Side-chain swaps in a nanobody against a FeoA-like protein

The target is the ferrous iron transporter FeoA-like domain-containing protein from Pseudomonadota: MNAPASPAHERIRLTGTPVGRQARIADFGDGIDPLQREQLHAYGLSAPHQVTVLQQQPMTVVLCDHVELALEHEVARNIWVEAD

Starting nanobody, numbered sequentially along the chain: DVQLVESGGGLVQPGGSLRLSCAASGFTFSNYEMGWFRQAPGKEREFIGTINANGAIMWYAVSEKGRFTISRDNSKNTLYLQMNSLRPEDTAVYYCARARGGGGRYEVDYWGQGTLVTVSS

In silico complex, binder last:
């Protein structure tokens, strides 16, 4: 019997995470330029940190530690997360 | 010279809304992060939030619970603060600032003159 391979964590876009749920930052897509990536990291959005989604409309708002970050759709959709 | 001039303050009733503007000049506005601060009578100046240079990322102090929204129009060199569901404790002088936020850190190198917001019946 082969030992089962550990299942890969399913990754979804941050914009697909339901409001009220936590999500673990996994990666950033190519649509996020290097300066924005550095800014997101400075705000605490970096793998493997967890954030709580507070809002998806009109912008994605997440709670990261003690701060709220509001992200325009094109930024938020290019952030990949693993569901909790 | 760098100038930041706030406007739009005034008297508003509790529960009301107000939009503040900050006209920037003397620098390439679109290259800088900007922030809003306020100072209530007898209190220390309080951080409200910042917005990055292209306006795609905003960072807010949690204490406002989503009542305030920062935006910018780089074509008009103008920073905005939309305030909703105003309360008497929001009474303060509101300052535009050239600042960089992130991870709870920020540096202010230029302050506006401030605009007074009074929330009262």
């Amino acid at each position: 019997m082969n030992a089962p391979a550990s299942p890969a964590h399913e990754r979804i876009r941050l914009t697909g995470t339901p409001v009220g749920r936590q999500a673990r930052i996994a990666d950033f897509g190519d649509g996020i330029d290097p300066l924005q990536r550095e800014q997101l990291h400075a705000y605490g959005l970096s793998a493997p940190h967890q954030v709580t989604v507070l809002q998806q409309q009109p912008m994605t708002v997440v709670l990261c530690d003690h701060v709220e970050l509001a992200l325009e759709h094109e930024v938020a959709r290019n952030i990949w997360v693993e569901a909790d | 010279d760098v100038q930041l001039v706030e406007s739009g303050g005034g008297l508003v009733q509790p529960g009301g809304s107000l939009r503040l503007s900050c006209a920037a000049s003397g620098f390439t506005f679109s290259n800088y992060e900007m922030g809003w601060f306020r100072q209530a009578p007898g209190k220390e100046r309080e951080f409200i939030g910042t917005i990055n240079a292209n306006g795609a990322i905003m960072w807010y102090a949690v204490s406002e619970k989503g009542r305030f929204t920062i935006s910018r129009d780089n074509s008009k060199n103008t920073l905005y603060l939309q305030m909703n569901s105003l309360r008497p404790e929001d009474t303060a002088v509101y300052y535009c600032a050239r600042a960089r936020g992130g991870g709870g850190r920020y540096e202010v190198d230029y302050w506006g003159q401030g605009t007074l917001v009074t929330v009262s019946s």

All structures and binding effects here are computed predictions, not laboratory measurements.

What does p.Ala56Leu do in the binder's CDR2 loop, where alanine touches target Glu72 and shares a backbone hydrogen bond with it?

Prediction: Computed binding goes up, and this mutant becomes the incumbent, the design that further swaps build on. Leu56 keeps both interactions and reaches target Glu74 and Val75. Binder Ile57 also gains Val75, while binder Gly103 loses its backbone bond to target Ala42. The longer nonpolar side chain probably helps by covering more of the target helix.

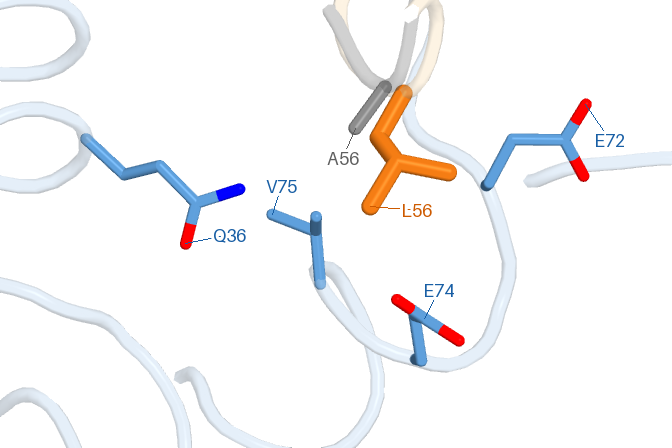
The p.Ala56Leu swap, old side chain gray and new orange, with target Gln36, Glu72, Glu74 and Val75 in blue. The close-ups each come from a single predicted structure, whose polar contacts are dashed; a bond that most other predictions lack is treated as absent in the text.

Leu56 now rests against target Glu72, Glu74 and Val75. How does p.Leu56Tyr fare?

Prediction: It scores far below the incumbent. The mutant cannot be placed reliably on the target, perhaps because a rigid aromatic ring is too bulky here.

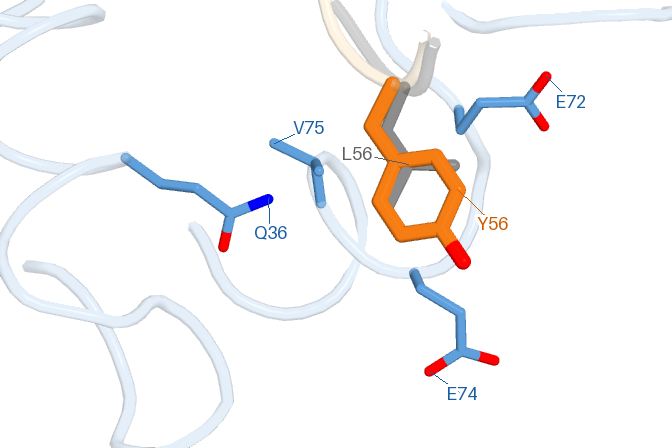
Binder p.Leu56Tyr beside target Gln36, Glu72, Glu74 and Val75.

What follows from p.Gly104Val, at a CDR3 position with no consistent target contact?

Prediction: Predicted binding is reduced. Valine finds no lasting partner either, so contacts do not explain the loss. Its branched side chain may restrict the loop's shape.

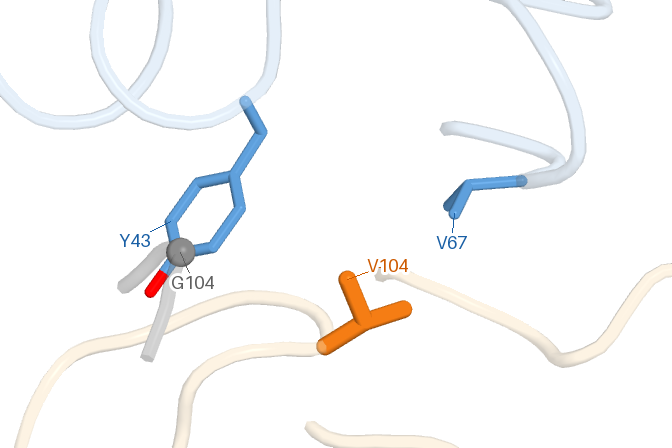
Binder p.Gly104Val near target Tyr43 and Val67, with the old binder superimposed on the new pose.

In CDR2, Trp59 lies against target Gln39, Tyr43, Val67 and Leu69. What is the effect of p.Trp59Phe?

Prediction: Computed binding is about the same, so tryptophan stays. Phenylalanine gives up Gln39 but retains the other partners, suggesting that a smaller ring suffices for this hydrophobic patch.

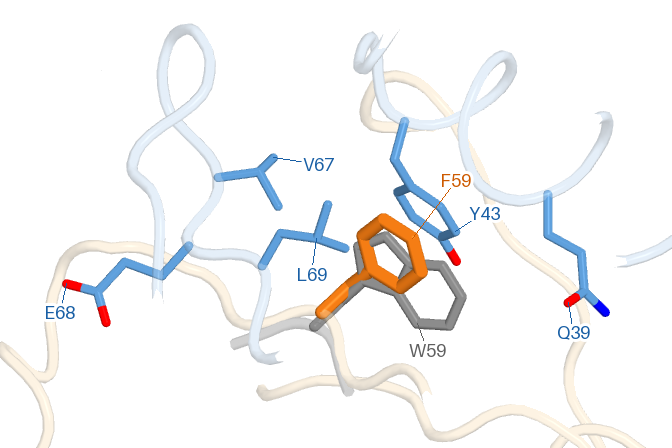
Binder p.Trp59Phe with target Gln39, Tyr43, Val67, Glu68 and Leu69.

How does CDR3 respond to p.Gly103Thr, where glycine only grazes target Tyr43?

Prediction: The mutant scores below the incumbent, and no dependable bound arrangement emerges. The loop may need a backbone conformation that glycine adopts more easily than threonine.

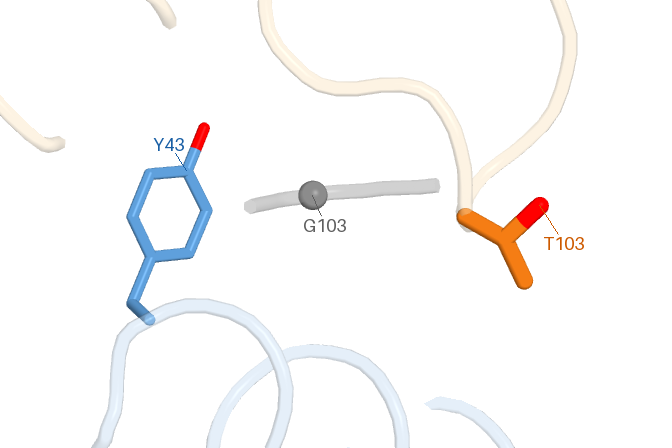
Binder p.Gly103Thr overlaid on the earlier pose, near target Tyr43.

What happens with p.Leu56Gly, which removes the side chain that meets target Glu72, Glu74 and Val75?

Prediction: Computed binding drops sharply, and the binder's placement becomes uncertain. Glycine probably sacrifices nonpolar contact while loosening the backbone that pairs with Glu72.

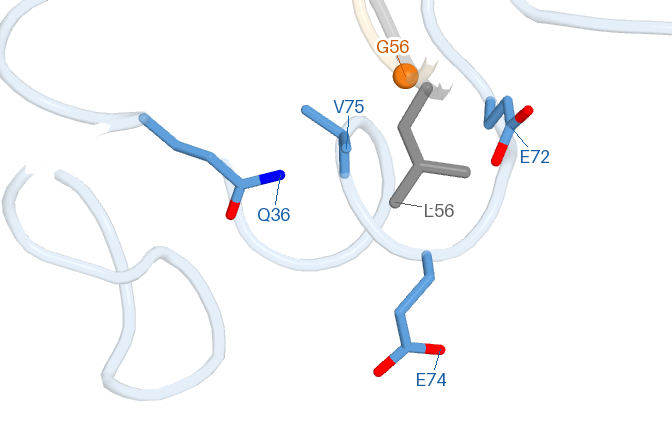
Binder p.Leu56Gly with target Gln36, Glu72, Glu74 and Val75.

What about p.Trp59Met, which puts a flexible chain where the ring touches target Gln39, Tyr43, Val67 and Leu69?

Prediction: Predicted binding is greatly improved, and binder Met59 joins Leu56 in the incumbent. Methionine touches Tyr43, Val67 and Leu69, just as phenylalanine does, so the partners alone cannot explain the gain. It may fit their surface more closely than either rigid ring can.

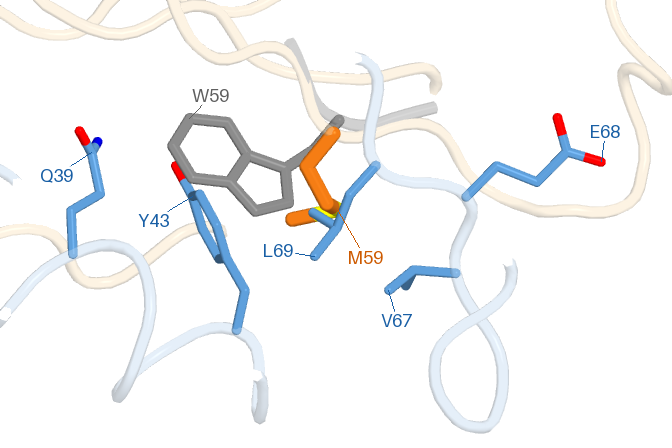
Binder p.Trp59Met among target Gln39, Tyr43, Val67, Glu68 and Leu69.

Glu107 in CDR3 has no regular partner on the target. Does p.Glu107Asp make a difference?

Prediction: Predicted binding is essentially unchanged, and the swap is not kept. Aspartate also makes no stable contact, so shortening this acidic side chain probably matters little to the interface.

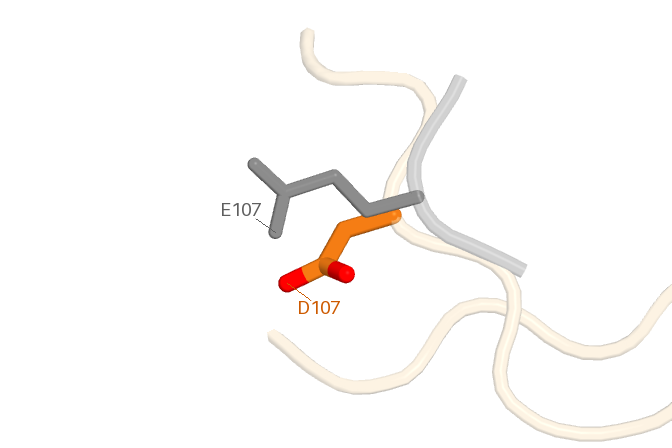
Binder p.Glu107Asp, with no target residue close enough to draw.

With Met59 now in the binder, what does p.Leu56Gly do at the contact with target Glu72, Glu74 and Val75?

Prediction: Computed binding goes down, so leucine remains. This time the mutant holds a defined position and keeps the backbone bond to Glu72, but leucine's packing is gone. That suggests the side chain contributes beyond the backbone pairing.

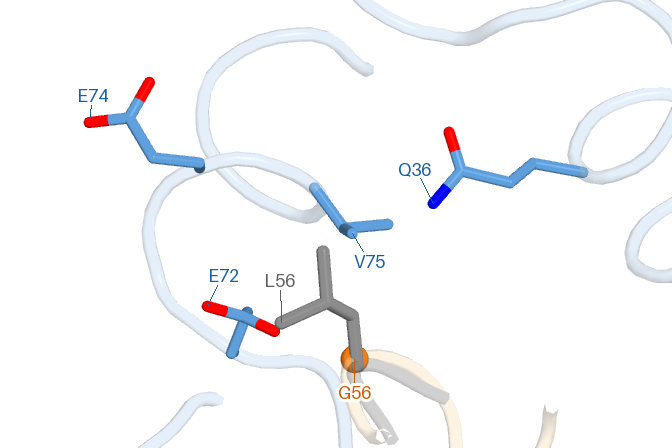
Binder p.Leu56Gly facing target Gln36, Glu72, Glu74 and Val75.

Binder Met59 sits against target Tyr43, Val67 and Leu69. Where does p.Met59Pro land?

Prediction: It scores far below the incumbent, with no trustworthy placement on the target. Proline constrains the backbone and may distort the stretch where binder Met58 and Tyr60 hydrogen-bond to the target strand.

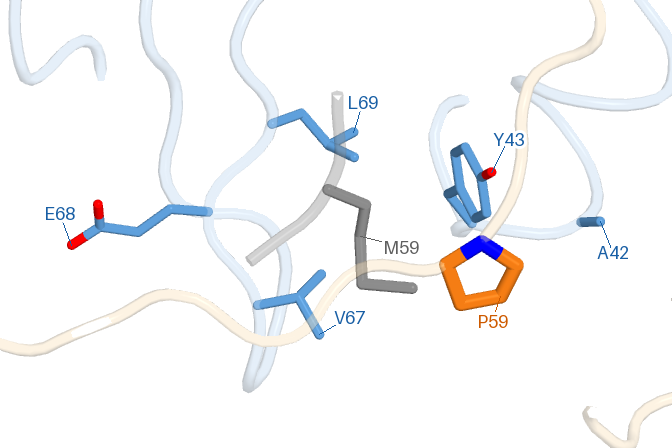
Binder p.Met59Pro overlaid on the earlier pose, with target Ala42, Tyr43, Val67, Glu68 and Leu69.

In CDR1, Glu33 forms a hydrogen bond with target Tyr43. What comes of p.Glu33Ser?

Prediction: Computed binding holds about level, and the incumbent keeps glutamate. Serine loses the bond and merely brushes target Gln39. The bond therefore seems dispensable, possibly because binder Thr50 also offers Tyr43 a polar partner.

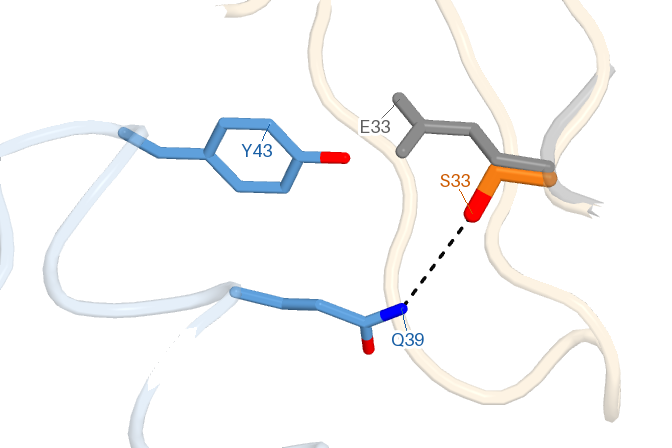
Binder p.Glu33Ser near target Gln39 and Tyr43.

Ile57 in CDR2 nestles among target Gln36, Leu40, Tyr43, Leu71 and Val75. How does p.Ile57Thr compare?

Prediction: Predicted binding is greatly reduced, and no convincing complex forms. Threonine is branched like isoleucine but smaller and polar, so it probably underfills this largely hydrophobic pocket and buries a hydroxyl there.

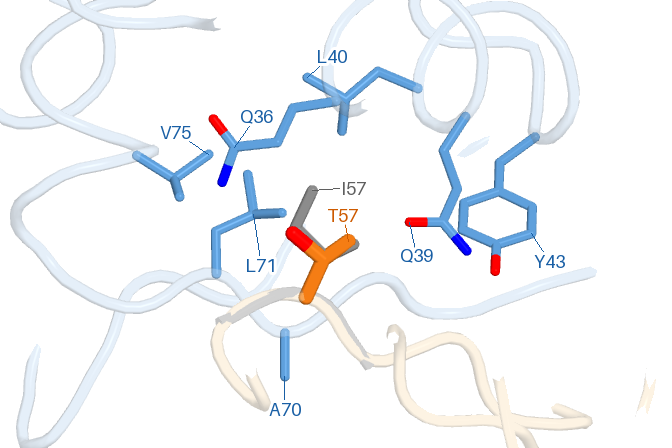
Binder p.Ile57Thr overlaid on the earlier pose, with target residues including Leu40, Tyr43, Leu71 and Val75.

What does p.Thr50Phe do in CDR2, where threonine hydrogen-bonds to target Tyr43?

Prediction: Computed binding falls. Phenylalanine cannot supply that bond and makes no persistent target contact. Binder Tyr106 now leans against Tyr43, apparently without making up the difference.

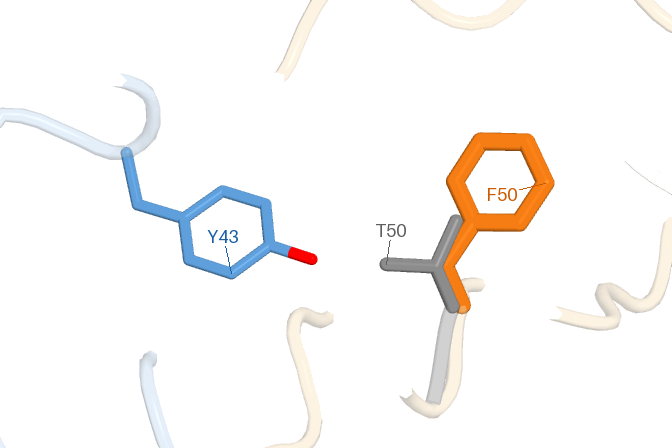
Binder p.Thr50Phe beside target Tyr43.

Gly102 in CDR3 has no lasting contact with the target. What is the result of p.Gly102Tyr?

Prediction: The mutant scores above the incumbent and replaces it. Tyr102 only skims target Ala42 and Tyr43, but binder Glu33 now nestles against Tyr43, and binder Gly103 regains its backbone bond to Ala42. The benefit may be indirect, through a better-positioned loop.

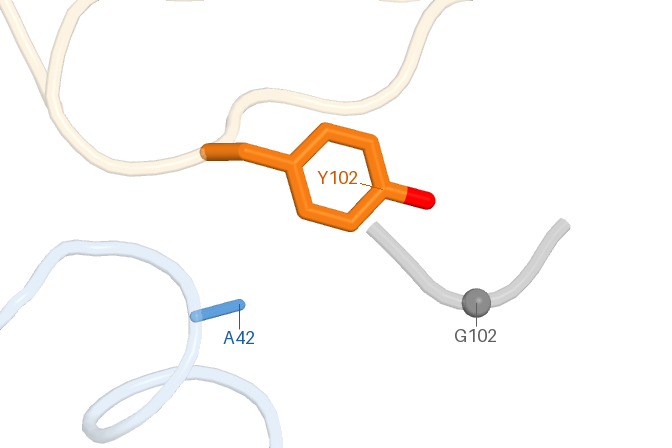
Binder p.Gly102Tyr near target Ala42, with the old binder superimposed on the new pose.

Asn52 in CDR2 touches target Gln39 and hydrogen-bonds to it. How does p.Asn52Arg turn out?

Prediction: Computed binding goes down steeply. Arginine lies against target Gln39 and Tyr43, but the hydrogen bond is lost. A short, neutral amide seems to suit this spacing better than a long, charged chain.

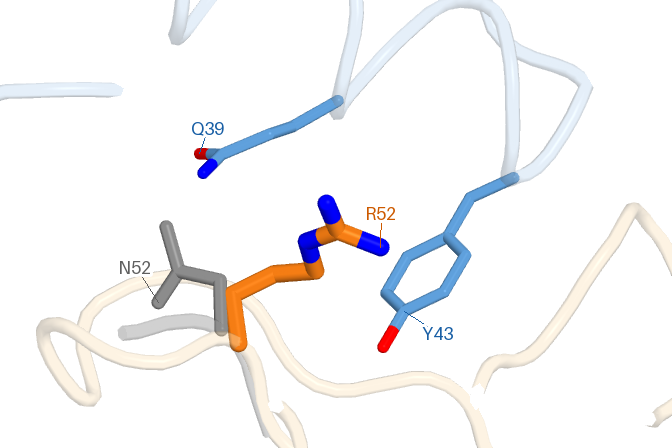
Binder p.Asn52Arg with target Gln39 and Tyr43.

In CDR2, Met58 contacts the target's Met59 and Ala70, with a backbone hydrogen bond to the latter. What does p.Met58Tyr change?

Prediction: Predicted binding is reduced. Tyrosine preserves those interactions, but binder Thr50 loses its bond to target Tyr43, and binder Asn52 its close fit against target Gln39. The ring may nudge the rest of CDR2 out of position.

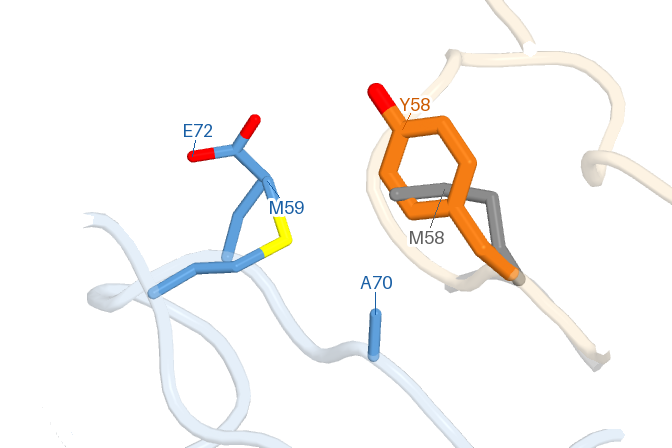
Binder p.Met58Tyr beside target Met59, Ala70 and Glu72.

Ile51 in CDR2 makes only glancing contact with target Tyr43. What happens with p.Ile51Arg?

Prediction: This mutant scores far below the incumbent. Arginine forms a salt bridge with target Glu72, and binder Tyr60 settles against target Glu68. However, binder Thr50 loses its bond to Tyr43, and binder Met58 loses contact with target Met59. Isoleucine may brace CDR2 from within, a role that the new charge pair does not replace.

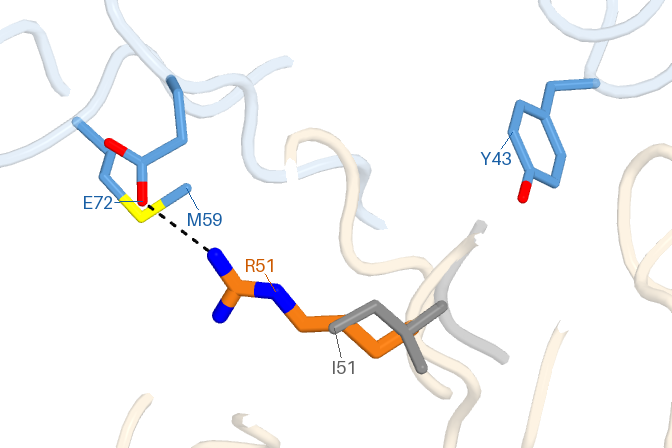
Binder p.Ile51Arg with target Tyr43, Met59 and Glu72.

The best design overall, p.Ala56Leu/p.Trp59Met/p.Gly102Tyr, has a confidently modelled interface and far better predicted binding than the start: DVQLVESGGGLVQPGGSLRLSCAASGFTFSNYEMGWFRQAPGKEREFIGTINANGLIMMYAVSEKGRFTISRDNSKNTLYLQMNSLRPEDTAVYYCARARGYGGRYEVDYWGQGTLVTVSS

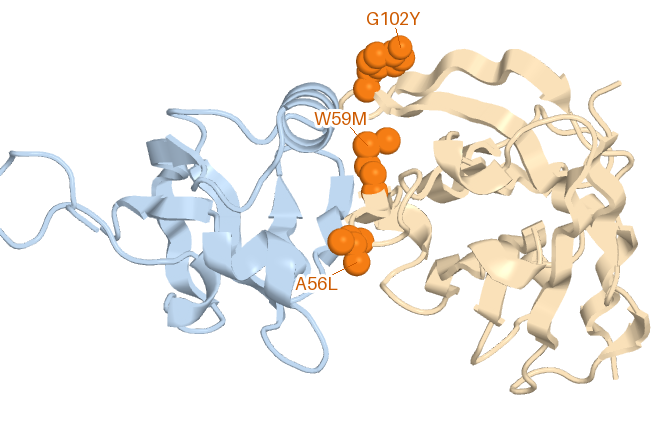
The whole final complex, target pale blue and binder pale orange, with side chains that differ from the start as orange spheres.

Against this target, the predictions favor a binder whose backbone at positions 56, 58 and 60 pairs with target Glu72, Ala70 and Glu68, supported by nonpolar, nonaromatic side chains. Binder Leu56 reaches target Val75, Ile57 fills the pocket around target Leu40, Tyr43 and Leu71, and Met58 covers target Met59 and Ala70. At binder position 59, methionine suits target Tyr43, Val67 and Leu69 better than either aromatic tried.

Around that core, the predictions favor short polar residues at binder positions 50 and 52, bonding to target Tyr43 and Gln39. In CDR3 they favor tyrosine at 102 and glycines at 103 and 104, while binder Glu33 and Glu107 tolerate the smaller residues tried. The binder swaps they disfavor are aromatic rings at 50, 56 and 58, arginine at 51 and 52, glycine at 56, threonine at 57, proline at 59, and branched side chains at 103 and 104.